Side-chain swaps in a nanobody against a SpoVT-AbrB domain protein

The target is a SpoVT-AbrB domain-containing protein from Bacillaceae.

Target sequence: MYTKNYSVPVELNKAIDMIIECTVSTRFTVRIPKLIREILSISPGDLVNVGFSNNQEALLISKAIHDTIDNKIIVSKSNIITIPVELRRYLNIKRGDQFKIYNINNRIMVLMKKK

Starting nanobody (both chains numbered sequentially): EVQLLESGGGLVQAGDSLRLSCAASGRTSSIAAMGWFRQAPGKEREFVAAISLRFGSTYYADSVKGRFTISRDNAKNTVYLQMNSLKPEDTAIYYCAASNLSLGGLLRDREFYDYWGQGTQVTVSS

In silico complex, binder last:
């Protein structure tokens, strides 16, 4: 059962609510909040992985390790990332959508669309 | 829950090819990515390959890149590992793993996977 949002777990239903929201811009970008940047050690110019979860229809972001270069998104000088088109369409993300932010193991920022 | 069943392991000679299969059953609709790990005697379980089930993006350990190919058959809830140009160093128990999350390079990290198979032995003789 995935309806419980525990403060301590491994799966997505174990994500910790950060009590922070963000909004998708008209250019399909999101700004990474300061608290999240501090927890994940994300700075402008860093590479991040952007992914998804089927269960929760959530967008996922994590810091990429430099020595494991794959398809990556660069964090802008304004701490903004662009949502990849395929993920935007798959998750039906629209301009102005608001997301609640969760944290998994201080490694993954989870954006769950507000209903 | 999700259950994973590996098959296709065996004893082969260096230079041979072998194809591993992993069938997923149970609550498979939640799975976003699947991968293969391997463990040689006395060593830690290490990443081999992974695939995003929705978009087909693939990830490989450097030691197998160019020789191994991961692929999927979503209709059968199955992933495959085609292993070509096998070397004695590839000898290991190969484990299938699945994650509810698909997140790029984190698919290389065994802590990212929620479900594991029992493993299938691959032995490559010189």
């Amino acid at each position: 059962m995935y309806t419980k949002n525990y403060s301590v777990p491994v799966e997505l239903n174990k994500a910790i609510d950060m009590i922070i929201e963000c909004t998708v811009s008209t250019r399909f970008t999101v700004r990474i909040p300061k608290l999240i940047r501090e927890i994940l050690s994300i700075s402008p110019g860093d590479l991040v992985n952007v992914g998804f979860s089927n269960n929760q229809e959530a967008l996922l972001i994590s810091k990429a390790i430099h020595d494991t270069i794959d398809n990556k998104i660069i964090v802008s000088k304004s701490n903004i990332i662009t949502i990849p088109v395929e993920l935007r369409r798959y998750l039906n993300i629209k301009r102005g959508d608001q997301f609640k932010i969760y944290n998994i193991n201080n490694r993954i920022m989870v954006l769950m669309k507000k209903k | 829950e999700v259950q994973l069943l590996e098959s296709g392991g065996g004893l082969v000679q260096a230079g041979d090819s072998l194809r591993l299969s992993c069938a997923a059953s149970g609550r498979t609709s939640s799975i976003a990515a699947m991968g293969w790990f391997r463990q040689a005697p006395g060593k830690e379980r290490e990443f081999v390959a992974a695939i995003s089930l929705r978009f087909g993006s693939t990830y490989y350990a450097d030691s197998v890149k160019g020789r191994f190919t991961i692929s999927r058959d979503n209709a059968k809830n199955t992933v495959y590992l085609q292993m070509n140009s096998l070397k004695p160093e590839d000898t290991a128990i190969y484990y299938c793993a699945a994650s509810n999350l698909s997140l790029g390079g984190l698919l290389r990290d065994r802590e990212f996977y929620d479900y594991w198979g029992q493993g299938t032995q691959v032995t490559v003789s010189s």

Nothing here was measured: the structures and every effect on binding came from computational predictions.

The first design was Leu101Gly, in CDR3, and its affinity was estimated to be lower than that of the starting nanobody, which stayed as the reference (the best design so far). The leucine had rested against the target's Ser53 and Leu60, whereas the glycine variant could not be placed on the target with confidence. Glycine removes the side chain and loosens the backbone, and either could have cost the loop its fit.

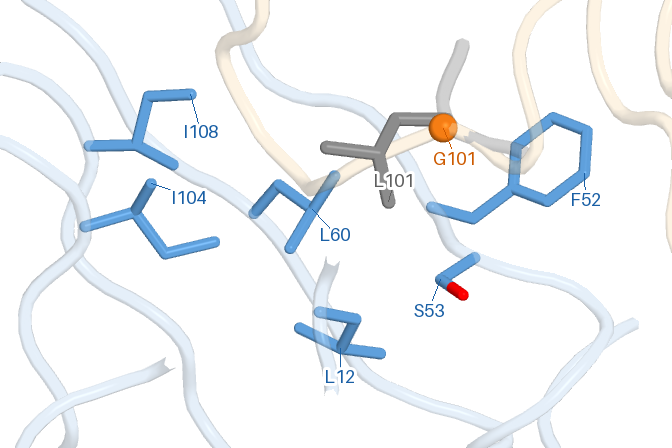
Leu101Gly laid onto the earlier pose near target Phe52, Ser53 and Leu60, with the old side chain gray, the new residue orange and the target's residues blue. The close-ups each come from a single predicted structure, whose polar contacts are dashed; the text goes by what most predictions agree on, which may be fewer bonds.

With Asp114Asn, also in CDR3, predicted binding improved, and this design became the reference. Both side chains only grazed the target's Val10 and Glu11, so the contacts did not explain the gain. My guess is that removing a negative charge near Glu11 eased some repulsion while preserving the residue's shape.

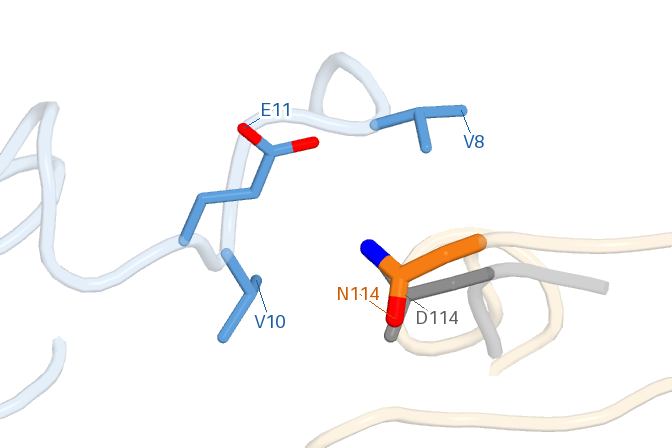
Asp114Asn beside target Val8, Val10 and Glu11.

Calculations indicated that Ser52Arg, in CDR2, disfavored complex formation, so it was dropped. The binder's serine had just brushed the target's Phe52, and with arginine there was no reliable pose to inspect. A long, positively charged side chain may have been hard to accommodate beside that ring.

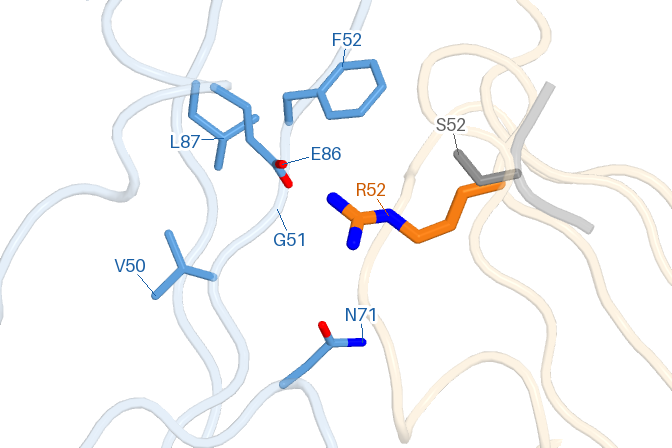
Ser52Arg with target Phe52, Asn71, Glu86 and Leu87.

For the CDR3 swap Tyr113Trp, modelled binding stayed about the same, and the reference kept its tyrosine. That residue had no consistent contact with the target, and tryptophan only skimmed the target's Pro9. The larger ring apparently had too little surface within reach to be useful.

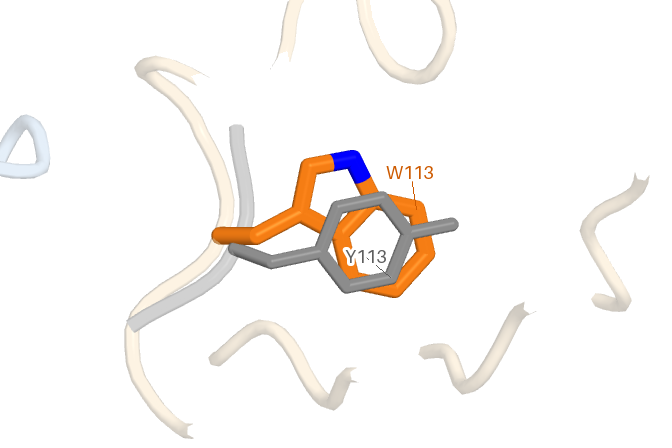
Tyr113Trp, with no target residue close enough to be drawn.

Ser102Trp, in CDR3, was predicted to match the reference as a binder and was not carried forward. Serine and tryptophan both lay against the target's Phe52 and made a backbone-to-backbone hydrogen bond with it, a bond that needs no particular side chain. Elsewhere, the binder's Glu111 gained a backbone hydrogen bond with target Val10, while its Arg54 lost contact with target Phe52. Those changes may have cancelled out.

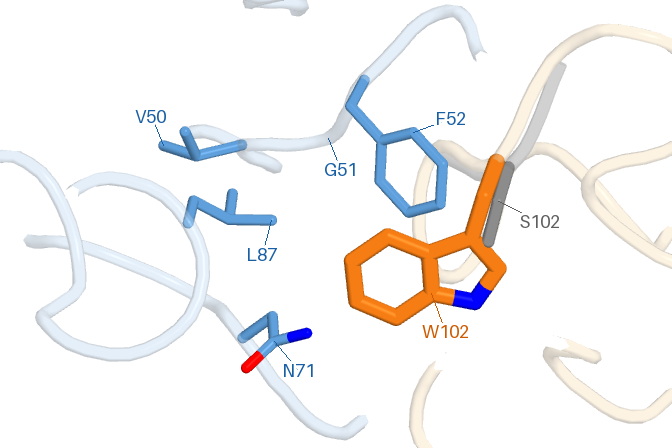
Ser102Trp near target Val50, Gly51 and Phe52.

Phe55Trp, in CDR2, was expected to weaken binding, so the phenylalanine stayed. It had nestled against the target's Phe52 and the helical residues Glu86, Leu87 and Tyr90, but the tryptophan design yielded no trustworthy pose. Aromatic character alone was seemingly not enough, and I suspect this largely hydrophobic patch suited the size of a single ring.

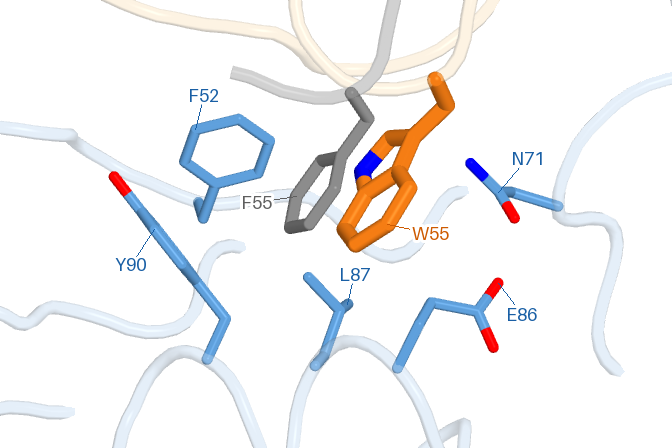
Phe55Trp among target Phe52, Glu86, Leu87 and Tyr90.

The affinity of the CDR1 design Ile31Leu was estimated to be close to that of the reference, which was left unchanged. Isoleucine had made only glancing contact with the target's Asn54, while leucine hydrogen-bonded to it through the backbone. The binder's Arg108 also picked up a salt bridge with target Asp67. Neither addition brought a clear gain, a reminder that more contacts need not mean a better design.

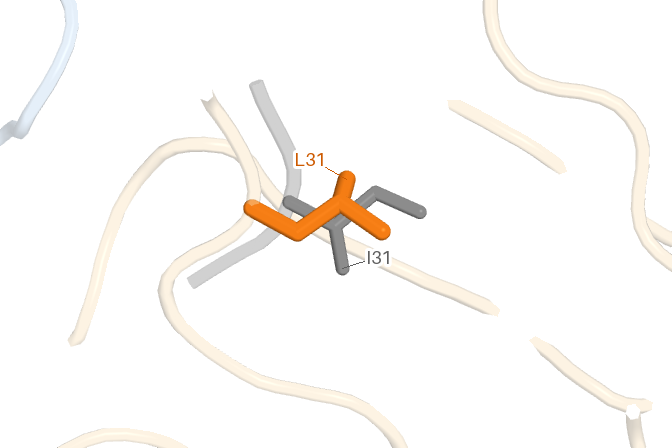
Ile31Leu, with no target residue near enough to appear.

After Asp109Glu, in CDR3, binding looked better in the prediction, and this became the new reference. Both acids formed a salt bridge with the target's Arg107, and in the new design the binder's Glu111 gained a backbone-to-backbone hydrogen bond with target Val10. Glutamate is one methylene longer, which may have let the loop keep its charge pair while settling more comfortably. The Glu111 bond had also appeared with Ser102Trp without a net benefit, so I would not credit it alone.

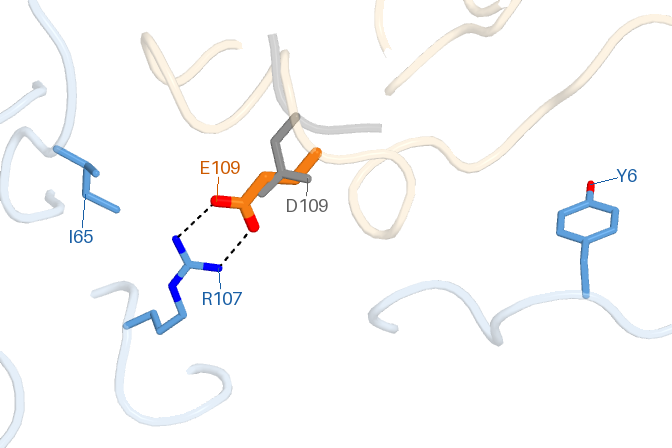
Asp109Glu with target Tyr6, Ile65 and Arg107.

The calculations had Ser52Lys disfavoring complex formation, and it was set aside. Where the CDR2 serine had lightly touched target Phe52, lysine formed a salt bridge with target Asp70, but the binder's Phe112 lost its packing against target Val10. The new charge pair may have come at the expense of the fit elsewhere. Both long, basic residues had now fared worse than serine here.

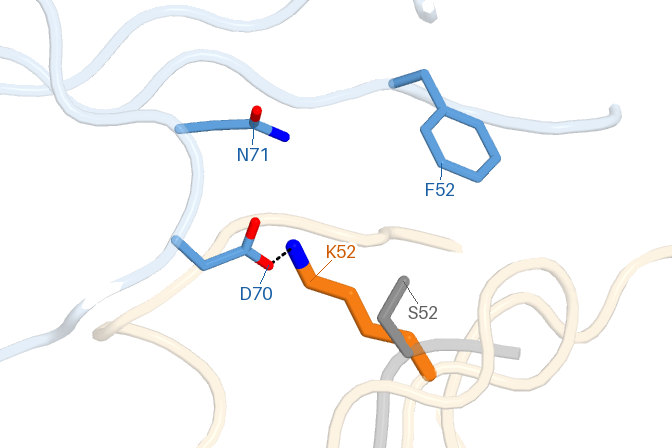
Ser52Lys near target Phe52, Asp70 and Asn71.

For Ser52Thr, predicted binding deteriorated, so serine stayed again. Threonine gave up the light touch on target Phe52 and found no steady partner. In CDR3, the binder's Leu103 lost contact with target Val50, and its Glu111 lost the backbone bond to target Val10. Threonine is small and neutral, so length and charge could not be the whole story at this position; branching next to the backbone may also have been unwelcome.

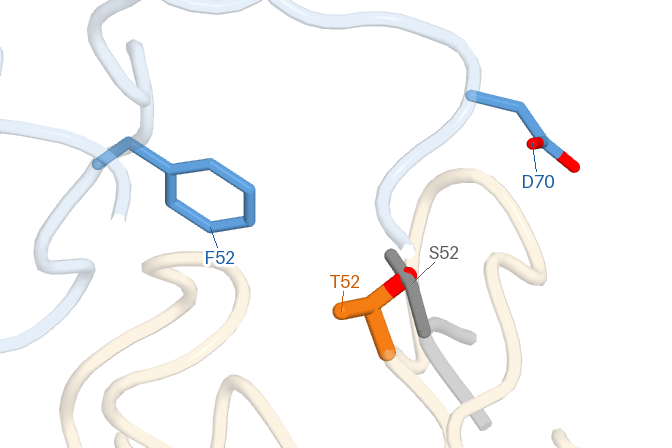
Ser52Thr beside target Phe52 and Asp70.

Phe112Asn, in CDR3, left the reference as the better predicted binder and was discarded. Phenylalanine had reached both Val10 and Ile108 of the target, whereas asparagine touched only Val10. A small polar amide was presumably a poor substitute for a broad nonpolar ring between two aliphatic side chains.

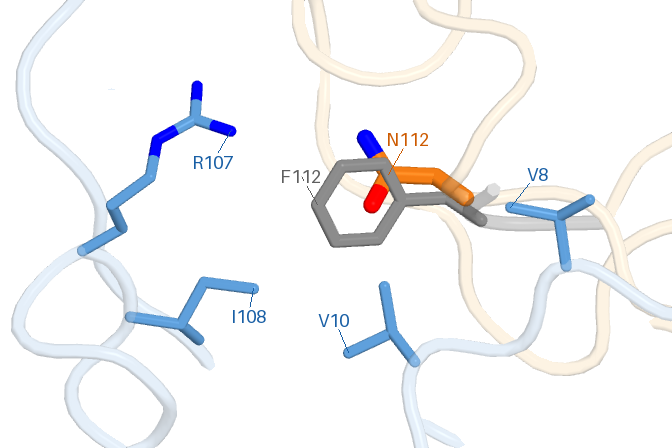
Phe112Asn with target Val8, Val10, Arg107 and Ile108.

Phe55Lys was expected to weaken binding by a large margin, and it was not kept. The CDR2 ring's packing against target Phe52, Glu86 and Leu87 was replaced by a hydrogen bond to target Asn71 and a salt bridge with Glu86. Polar contacts have to compete with water, and these apparently could not repay the lost hydrophobic burial. Taken with the tryptophan result, this suggested that the patch needed both the right chemistry and the right shape.

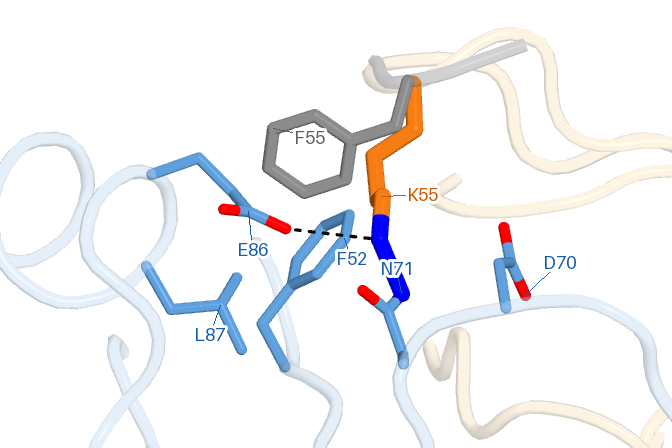
Phe55Lys among target Phe52, Asn71, Glu86 and Leu87.

The estimated affinity of Ser29Gln, in CDR1, was close to that of the reference, so the serine was retained. Both residues made a backbone hydrogen bond to the target's Asn54. The longer side chain added no contact of its own, which probably explains the indifference.

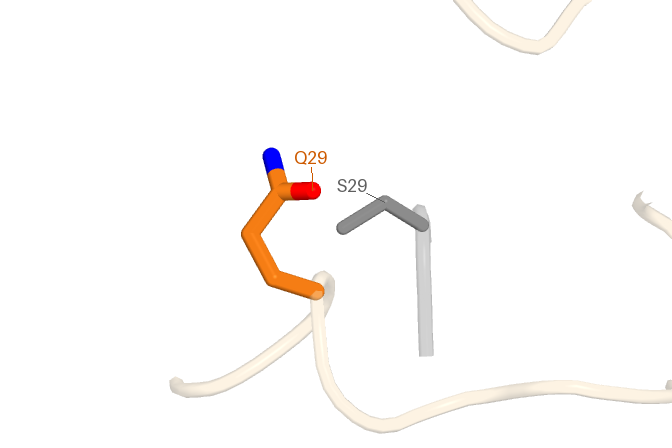
Ser29Gln, with no target residue within drawing distance.

Binding after Gly104Pro, in CDR3, was computed to be essentially unchanged, and the swap was not adopted. Glycine had scarcely met the target's Asn49, while proline made a backbone hydrogen bond to it and leaned on both Asn49 and target Asp70. The loop seemed to tolerate the rigid ring, but the contacts did not reveal why the closer fit brought no gain.

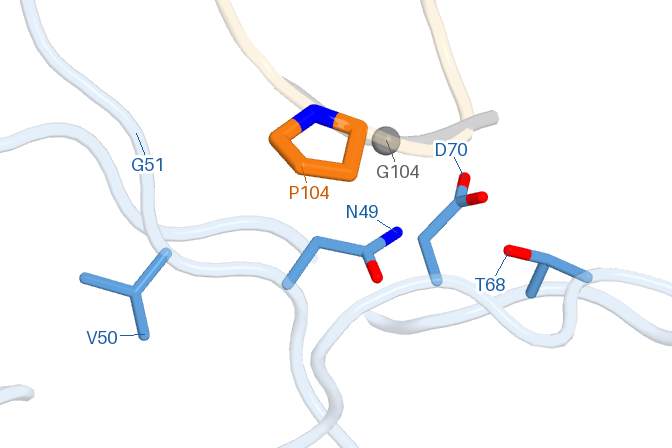
Gly104Pro near target Asn49, Val50, Thr68 and Asp70.

Calculations indicated that Arg108Ile, in CDR3, strongly favored complex formation, making it the new reference. Arginine had only flanked the target's Asp67, whereas isoleucine packed against target His66. Its neighbors engaged too: the binder's Gly105 made a backbone hydrogen bond to target Asp70, and its Glu109 both packed against and hydrogen-bonded to His66. A compact hydrophobic side chain plausibly let this stretch of CDR3 sit closer to the target's loop than a long, flexible, charged one had.

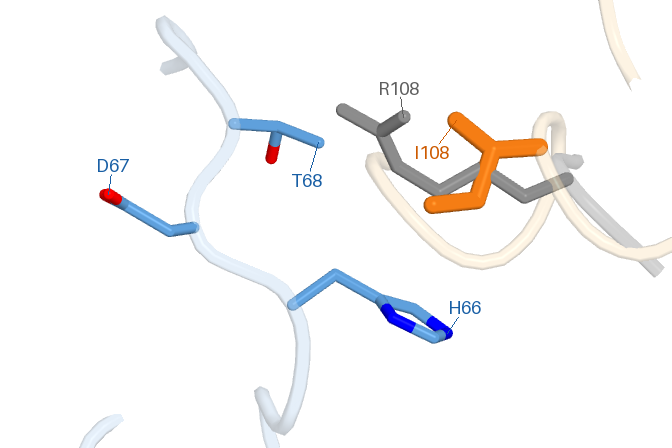
Arg108Ile beside target His66, Asp67 and Thr68.

For Ser52Asp, modelled binding improved, and the swap was carried into the reference. The CDR2 serine's marginal touch on target Phe52 became real packing with aspartate. Since arginine, lysine and threonine had all done worse than serine, the position seemed to prefer a short side chain without a branch at the beta carbon. No salt bridge appeared, so the role of the negative charge was unclear, and aspartate was tested in a later reference than the other three.

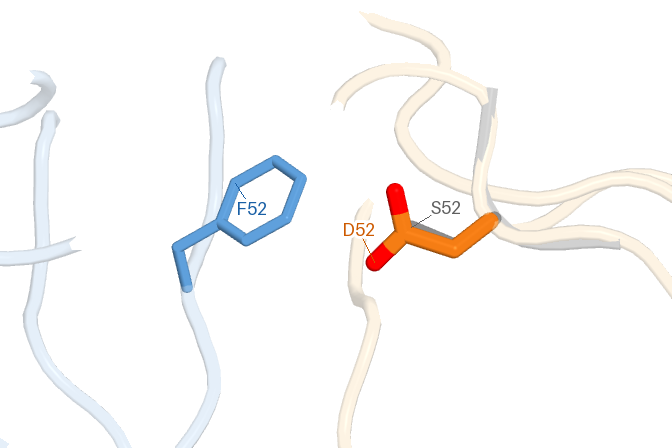
Ser52Asp next to the target's Phe52.

That left Ser52Asp/Arg108Ile/Asp109Glu/Asp114Asn as the best design overall. Its predicted binding was far better than that of the starting nanobody, and its interface was modelled with confidence.

Final sequence: EVQLLESGGGLVQAGDSLRLSCAASGRTSSIAAMGWFRQAPGKEREFVAAIDLRFGSTYYADSVKGRFTISRDNAKNTVYLQMNSLKPEDTAIYYCAASNLSLGGLLIEREFYNYWGQGTQVTVSS

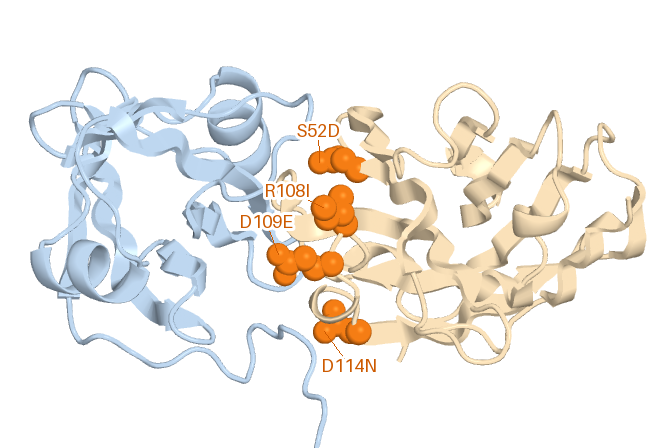
The whole final complex, with the target pale blue, the binder pale orange and the side chains that differ from the start as orange spheres.

So what does this target want? The predictions favored close packing around its Phe52, supplied by the binder's Ala32, Asp52, Arg54, Phe55 and Ser102, the last also pairing with it backbone to backbone. Binder position 55 did best as phenylalanine, reaching across to the target's Glu86, Leu87 and Tyr90, and position 52 as a short aspartate.

In CDR3, the predictions favored hydrophobic side chains at Leu101, against the target's Val10, Leu12, Ser53 and Leu60, and at Phe112, against its Val10. The binder's Leu103 and Leu106 covered the target's Ile108, though neither was varied. The largest predicted gain came from a compact nonpolar residue at binder position 108, which ended up on target His66 and Thr68. Beside it, glutamate was preferred to aspartate at 109 for pairing with target Arg107. At 114, neutral asparagine did better than aspartate, and in the final model it hydrogen-bonded to the backbone of target Val10.

The predictions argued against stripping the hydrophobic side chains from binder positions 101 and 112, enlarging or charging the ring at 55, and putting a basic or beta-branched residue at 52. Neither lysine swap paid off despite its new salt bridge. The swaps tried at 29, 31, 102, 104 and 113 made little predicted difference, probably because those positions either bonded through the backbone or had little of the target within reach.